# Mutational analysis of a nanobody designed against HybF

The starting design was a 126-residue nanobody, modelled against the face formed by strands and a neighbouring helix of the hydrogenase nickel incorporation protein HybF from unclassified Actinomycetota. The target sequence may represent one domain of that protein.

Target sequence: MHEIGITQGIIDRAREAAVQNGAERITEVHIVITPVADFTEDALQMFFTMLTEDDDLFRGAVLHADHRPVAATCQECGDEFSVEAPGPTCPKCGSFNVRLDPEAPMVQLTDVIIDEG

Starting design: QVQLVESGGGSVQAGGSLRLSCAASGNISSISAMGWFRQAPGKEREGVAALIISIGRIYYADSVKGRFTVSLDNAKNTVYLQMNSLKPEDTALYYCAAQENALVYRLKRVSSYDYWGQGTQVTVSA

Residues are numbered sequentially along each chain, not by an antibody scheme. The nanobody's CDR3 lay along a target strand, with Leu103 and Tyr105 making backbone hydrogen bonds to the target's Val112 and Ile114. Its Val104 reached the helix, and the following residues ran past the target's Glu116. From CDR2, Ile52 rested on the target's Ile113, Ser54 bonded to Asp111, Ile55 touched His30, and Arg57 and Tyr59 met Glu28.

All structures and changes in binding described here were predicted, and none was measured. Each design was compared with the baseline, the best design up to that point. Mutations are always in the nanobody.

## 1. Arginine 57 to lysine

In CDR2, arginine 57, which formed a salt bridge with the target's Glu28, was changed to lysine. Predicted affinity was higher, and this design became the baseline. Lysine kept the salt bridge, so the contacts did not explain the gain, although its smaller charged tip may have fitted the site more easily.

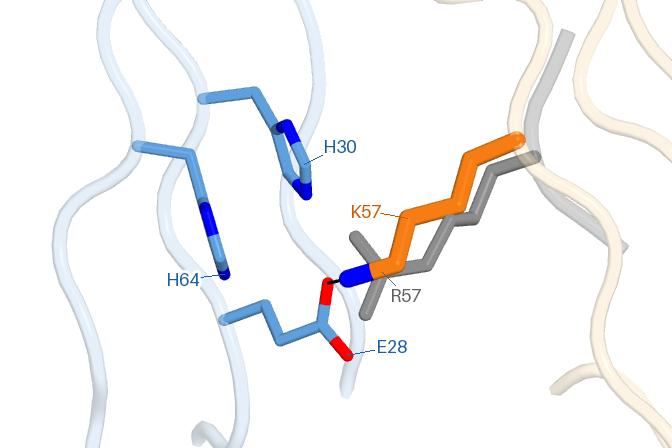
Arginine 57 (gray) to lysine (orange), with the target's Glu28, His30 and His64 in blue. The close-ups each come from a single predicted structure, whose polar contacts are dashed; only those that persist from model to model count as bonds in the text.

## 2. Serine 54 to glycine and lysine 57 to arginine

Serine 54, hydrogen-bonded to the target's Asp111, became glycine, while lysine 57, paired with Glu28, returned to arginine. Predicted affinity was far lower, and the baseline stood. The nanobody could not be placed reliably on the target. Since this sequence differed from the starting design only at position 54, glycine was the likely cause: it removed the hydroxyl and may have loosened the loop.

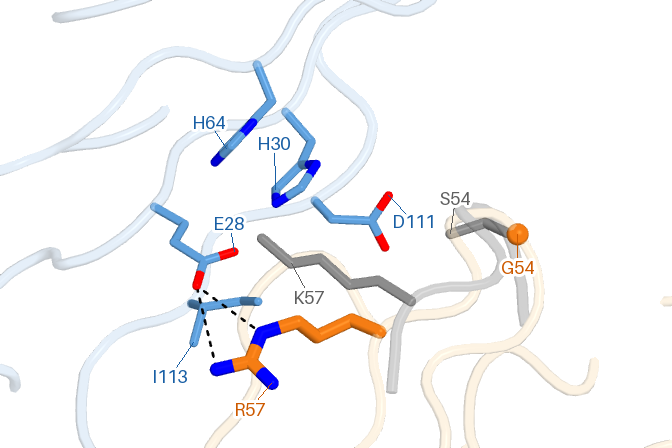
Serine 54 to glycine and lysine 57 to arginine, with the target's Glu28, His30 and Asp111.

## 3. Arginine 109 to tyrosine

Arginine 109 in CDR3, whose backbone bonded to the target's Glu116, was replaced with tyrosine. The design had lower predicted affinity and was set aside. Tyrosine lay against Glu116 and hydrogen-bonded to it, and the nanobody's Arg106 gained a salt bridge to the same residue. These contacts apparently did not make up for removing a positive charge near the target's acidic end.

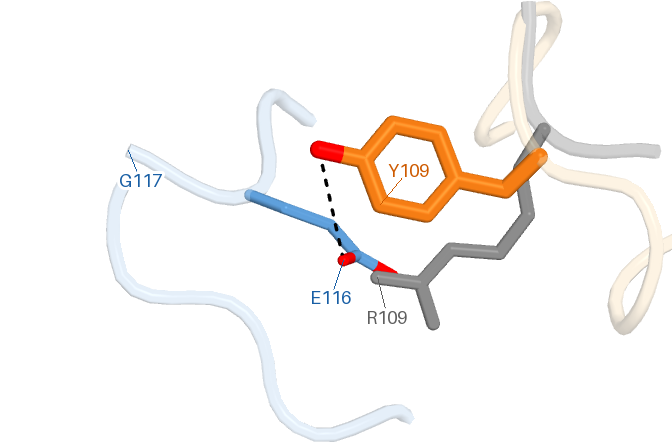
Arginine 109 to tyrosine, beside the target's Glu116 and Gly117.

## 4. Serine 54 to tyrosine and tyrosine 105 to tryptophan

Serine 54 became tyrosine and tyrosine 105 became tryptophan. Both original residues hydrogen-bonded to the target's Asp111, and Tyr105 also lay over Asp111 and Ile113 while pairing with the strand. The result was a far lower predicted affinity, and neither mutation was kept. No dependable binding arrangement emerged. Enlarging both neighbours of Asp111 may have crowded the site, but their effects could not be separated.

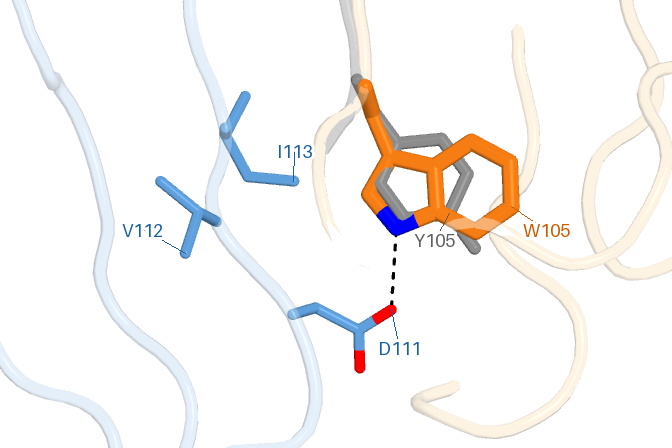
Tyrosine 105 to tryptophan, with the target's Asp111, Val112 and Ile113.

## 5. Isoleucine 55 to leucine

Isoleucine 55, which rested against the target's His30, was changed to leucine. Predicted affinity fell far below that of the baseline, so isoleucine stayed. The model no longer gave a trustworthy position for the nanobody. The two residues have the same size and similar hydrophobicity, suggesting that isoleucine's branch close to the backbone mattered for the fit or the shape of CDR2.

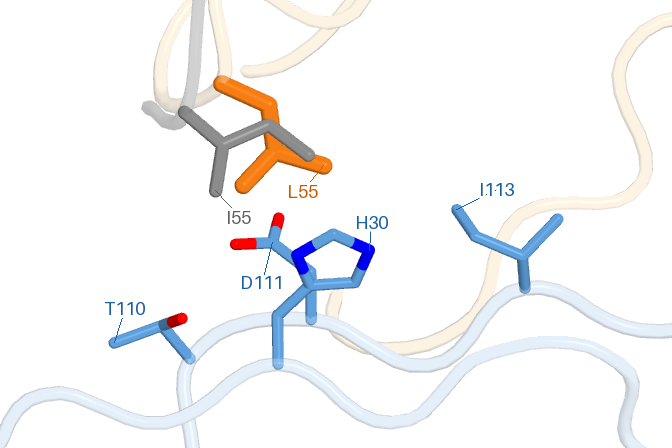
Isoleucine 55 to leucine, near the target's His30, Thr110, Asp111 and Ile113.

## 6. Tyrosine 105 to histidine and arginine 106 to asparagine

Tyrosine 105, lying over the target's Asp111 and Ile113, became histidine, and arginine 106 became asparagine. The arginine had run along the target's Ile114 to Glu116, bonding to the backbone of Gly22 and Asp115 and forming a salt bridge with Asp115. Together the mutations gave higher predicted affinity, and both entered the baseline.

His105 preserved the tyrosine's contacts with a smaller ring. Asn106 touched Ile114 and hydrogen-bonded to Glu116. The nanobody's Lys108 lost its packing against Glu116, while Arg109 gained a salt bridge to it. That rearrangement may have helped, although this design could not divide the credit between the mutations.

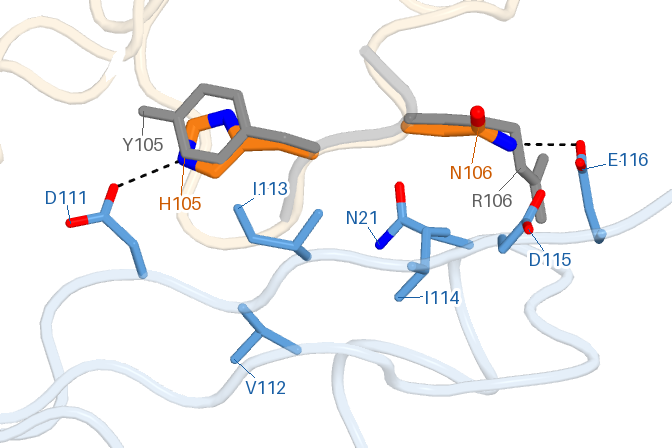
Tyrosine 105 to histidine and arginine 106 to asparagine, along the target's Asp111 to Glu116 and near Asn21.

## 7. Valine 104 to methionine and arginine 109 to asparagine

Valine 104, nestled among the target's Ala17, Ala18, Asn21 and Ile114, became methionine. Arginine 109, salt-bridged to Glu116, became asparagine. Predicted affinity was far lower, and the design was discarded. Methionine kept the valine's contacts and reached Val112, the nanobody's Tyr59 touched Ile113, and Asn109 offered Glu116 a hydrogen bond in place of the salt bridge. Crowding between helix and strand, the lost charge, or both could have been responsible.

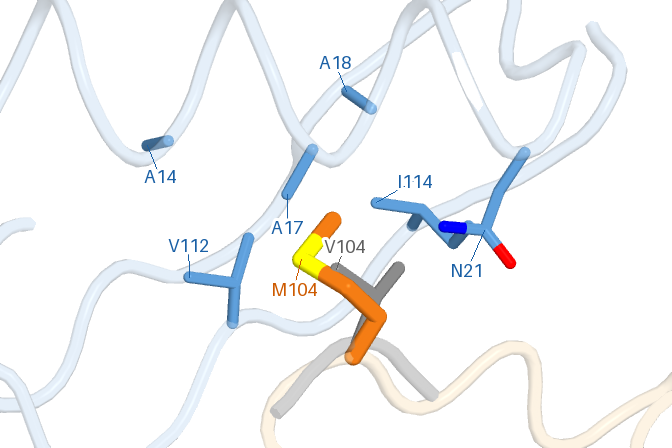
Valine 104 to methionine, among the target's Ala17, Ala18, Asn21, Val112 and Ile114.

## 8. Serine 54 to histidine and asparagine 106 to arginine

Serine 54, bonded to the target's Asp111, became histidine, and asparagine 106, in contact with Ile114 and Glu116, reverted to arginine. This pair lowered predicted affinity and was not retained. Histidine still bonded to Asp111. Arginine bonded to the backbone of Asn21 and Asp115 instead of to Glu116, and the nanobody's Arg109 lost its salt bridge. Either the weaker engagement of Glu116 or the bulk at position 54 may have been costly.

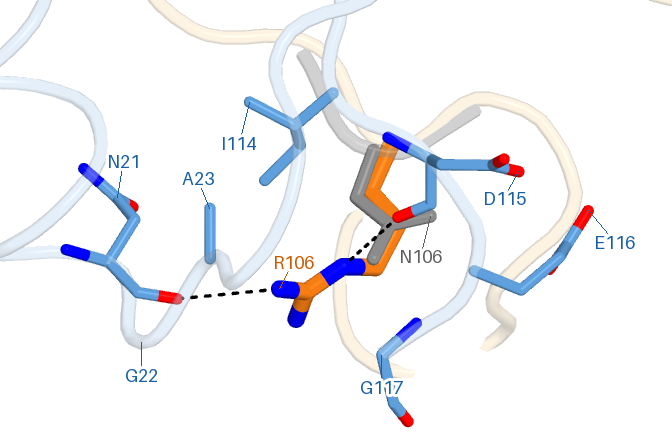
Asparagine 106 to arginine, with the target's Asn21, Ile114, Asp115 and Glu116.

## 9. Serine 54 to threonine

Serine 54, the CDR2 partner of the target's Asp111, was changed to threonine. Predicted affinity was lower, leaving the baseline unchanged. The hydrogen bond survived, and the nanobody's Ile55 now touched Asp111 too. The contacts did not account for the loss, but the added methyl group may have nudged a closely fitted loop.

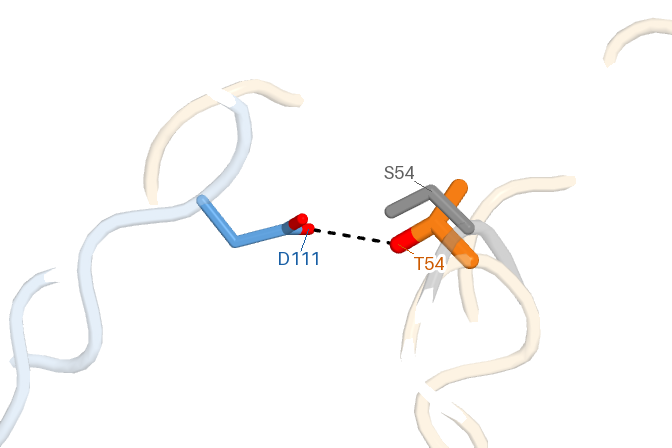
Serine 54 to threonine, beside the target's Asp111.

## 10. Leucine 103 to glycine

Leucine 103 lay along the target's Leu109, Thr110, Asp111 and Val112 and made a backbone hydrogen bond with Val112. Changing it to glycine left predicted affinity about the same, and the baseline kept leucine. The side-chain contacts vanished while the backbone bond remained, suggesting that this position contributed mainly through strand pairing.

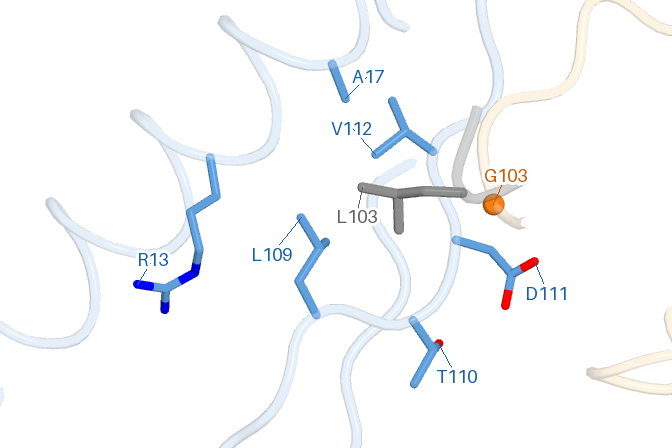
Leucine 103 to glycine, along the target's Leu109 to Val112.

## 11. Alanine 102 to serine and arginine 109 to lysine

Alanine 102, which had no persistent contact with the target, became serine, and arginine 109, paired with the target's Glu116, became lysine. With a higher predicted affinity, this design became the baseline. Lysine preserved the packing and salt bridge, while serine made no lasting contact. The nanobody's Leu107 gained contact with Ile113, and its Leu103 withdrew from the target's Leu109, Thr110 and Asp111. CDR3 may have settled into a better position, through either mutation or both.

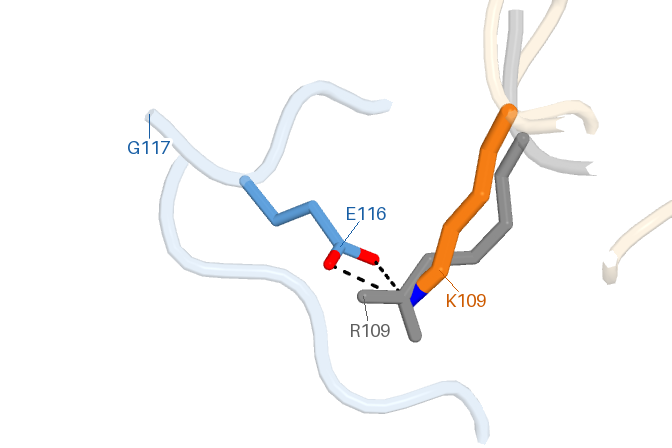
Arginine 109 to lysine, with the target's Glu116 and Gly117.

## 12. Asparagine 106 to arginine

Asparagine 106, which touched the target's Ile114 and bonded to Glu116, was changed to arginine on its own. Predicted affinity was lower, and asparagine was retained. Arginine bonded to the backbone of Asn21 and Gly22 and formed a salt bridge with Asp115. However, the bond to Glu116 disappeared, as did the packing and salt bridge between the nanobody's Lys109 and Glu116. As in design 8, the longer side chain seemed to gain its contacts at the expense of a more useful arrangement around Glu116.

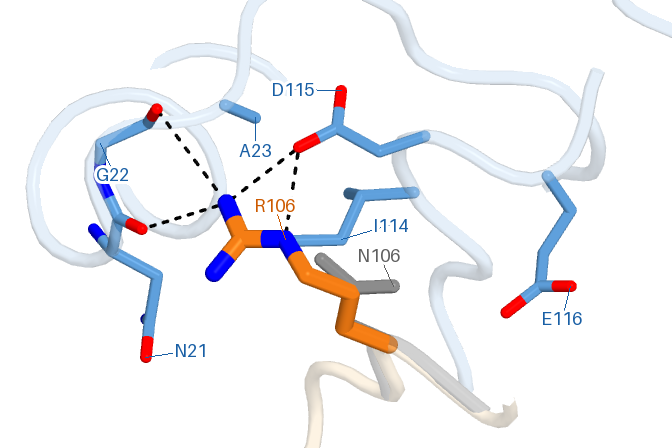
Asparagine 106 to arginine, with the target's Asn21, Gly22, Asp115 and Glu116.

## 13. Lysine 57 to leucine

Lysine 57, salt-bridged to the target's Glu28, was replaced with leucine. The mutation gave lower predicted affinity and was dropped. Leucine only grazed Glu28, His30 and Ile113. The nanobody's Tyr59 also lost Glu28 and its Leu107 lost Ile113, while Ile55 came against Asp111. The positive charge had probably both engaged Glu28 and helped position its neighbours.

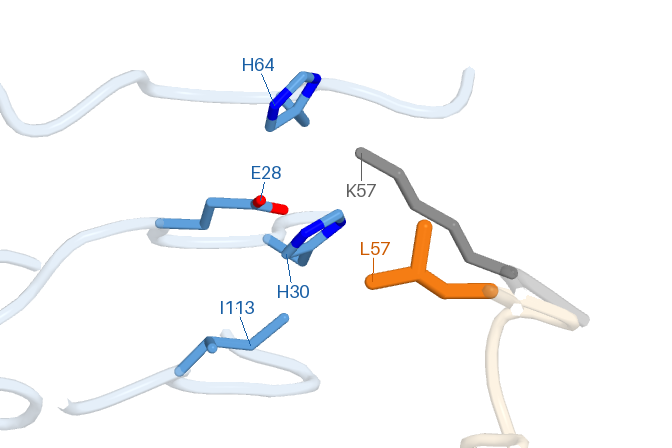
Lysine 57 to leucine, near the target's Glu28, His30 and Ile113.

## 14. Tyrosine 59 to arginine and lysine 109 to proline

Tyrosine 59, which lay against and bonded to the target's Glu28, became arginine, and lysine 109, paired with Glu116, became proline. Predicted affinity was far lower, and the baseline held. Despite its charge, Arg59 rested on Ile113 rather than pairing with Glu28. Proline touched Glu116 but could form no salt bridge, and the nanobody's Leu107 lost Ile113. Weakened contact with both glutamates was a plausible cause, though neither mutation was tested alone.

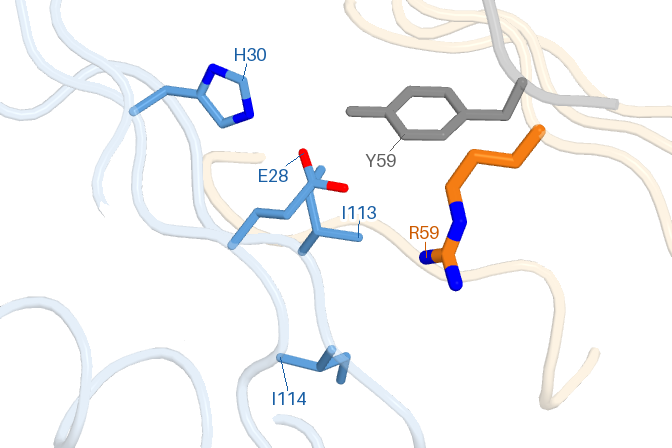
Tyrosine 59 to arginine, with the target's Glu28, His30 and Ile113.

## 15. Serine 54 to threonine and lysine 108 to leucine

Serine 54, bonded to the target's Asp111, became threonine, and lysine 108, which had no stable target contact, became leucine. The design showed lower predicted affinity and was not adopted. Threonine again kept the hydrogen bond, with the nanobody's Ile55 touching Asp111. Leucine found no lasting partner, and Lys109 lost its packing against Glu116. Threonine alone had been unfavourable in design 9, so the effect of leucine remained uncertain.

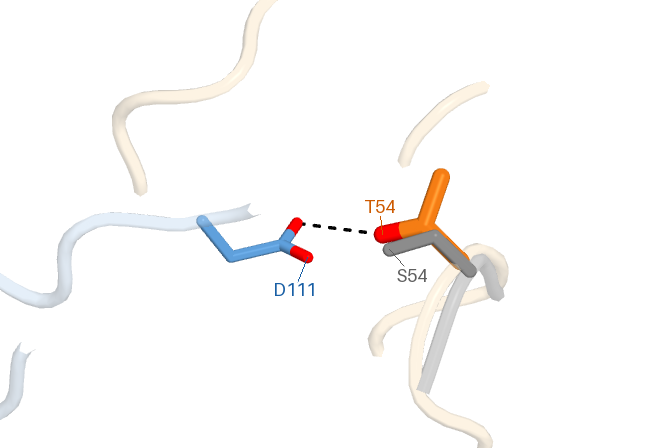
Serine 54 to threonine, next to the target's Asp111.

## The best design and the target's preferences

Design 11 was the best overall, with a confidently modelled interface and far higher predicted affinity than the starting design. It carried arginine 57 to lysine, alanine 102 to serine, tyrosine 105 to histidine, arginine 106 to asparagine and arginine 109 to lysine.

Final sequence: QVQLVESGGGSVQAGGSLRLSCAASGNISSISAMGWFRQAPGKEREGVAALIISIGKIYYADSVKGRFTVSLDNAKNTVYLQMNSLKPEDTALYYCAAQENSLVHNLKKVSSYDYWGQGTQVTVSA

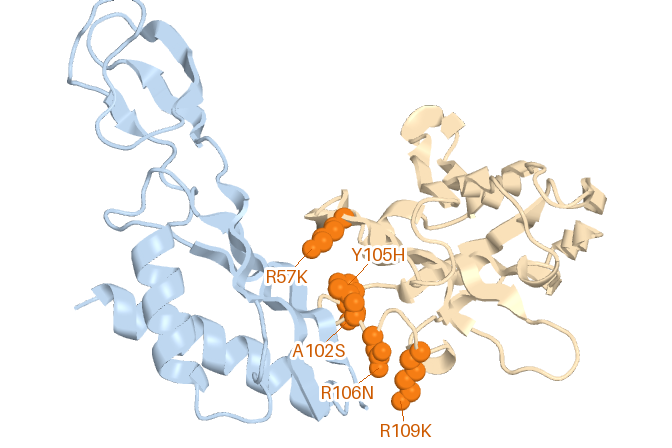
The final complex, with the target in pale blue, the nanobody in pale orange and the side chains that differ from the start as orange spheres.

The predictions favoured a CDR3 that paired its backbone with the target's Val112 and Ile114 through positions 103 and 105, with the side chain at 103 largely dispensable. The best design placed compact Val104 between helix and strand and His105 over the target's Asp111 and Ile113. Larger residues at these positions fared poorly, though only alongside other mutations.

At the target's Glu28, the predictions favoured lysine over arginine or leucine at position 57, with Tyr59 beside it. At Glu116, they favoured short, polar Asn106 together with a positive residue at 109. Near Asp111 and His30, they favoured keeping Ser54 and Ile55, where even conservative substitutions lowered predicted affinity. The changes to avoid were those that removed the charges facing the two glutamates, reshaped this part of CDR2, or added contacts while displacing the partners of Glu116.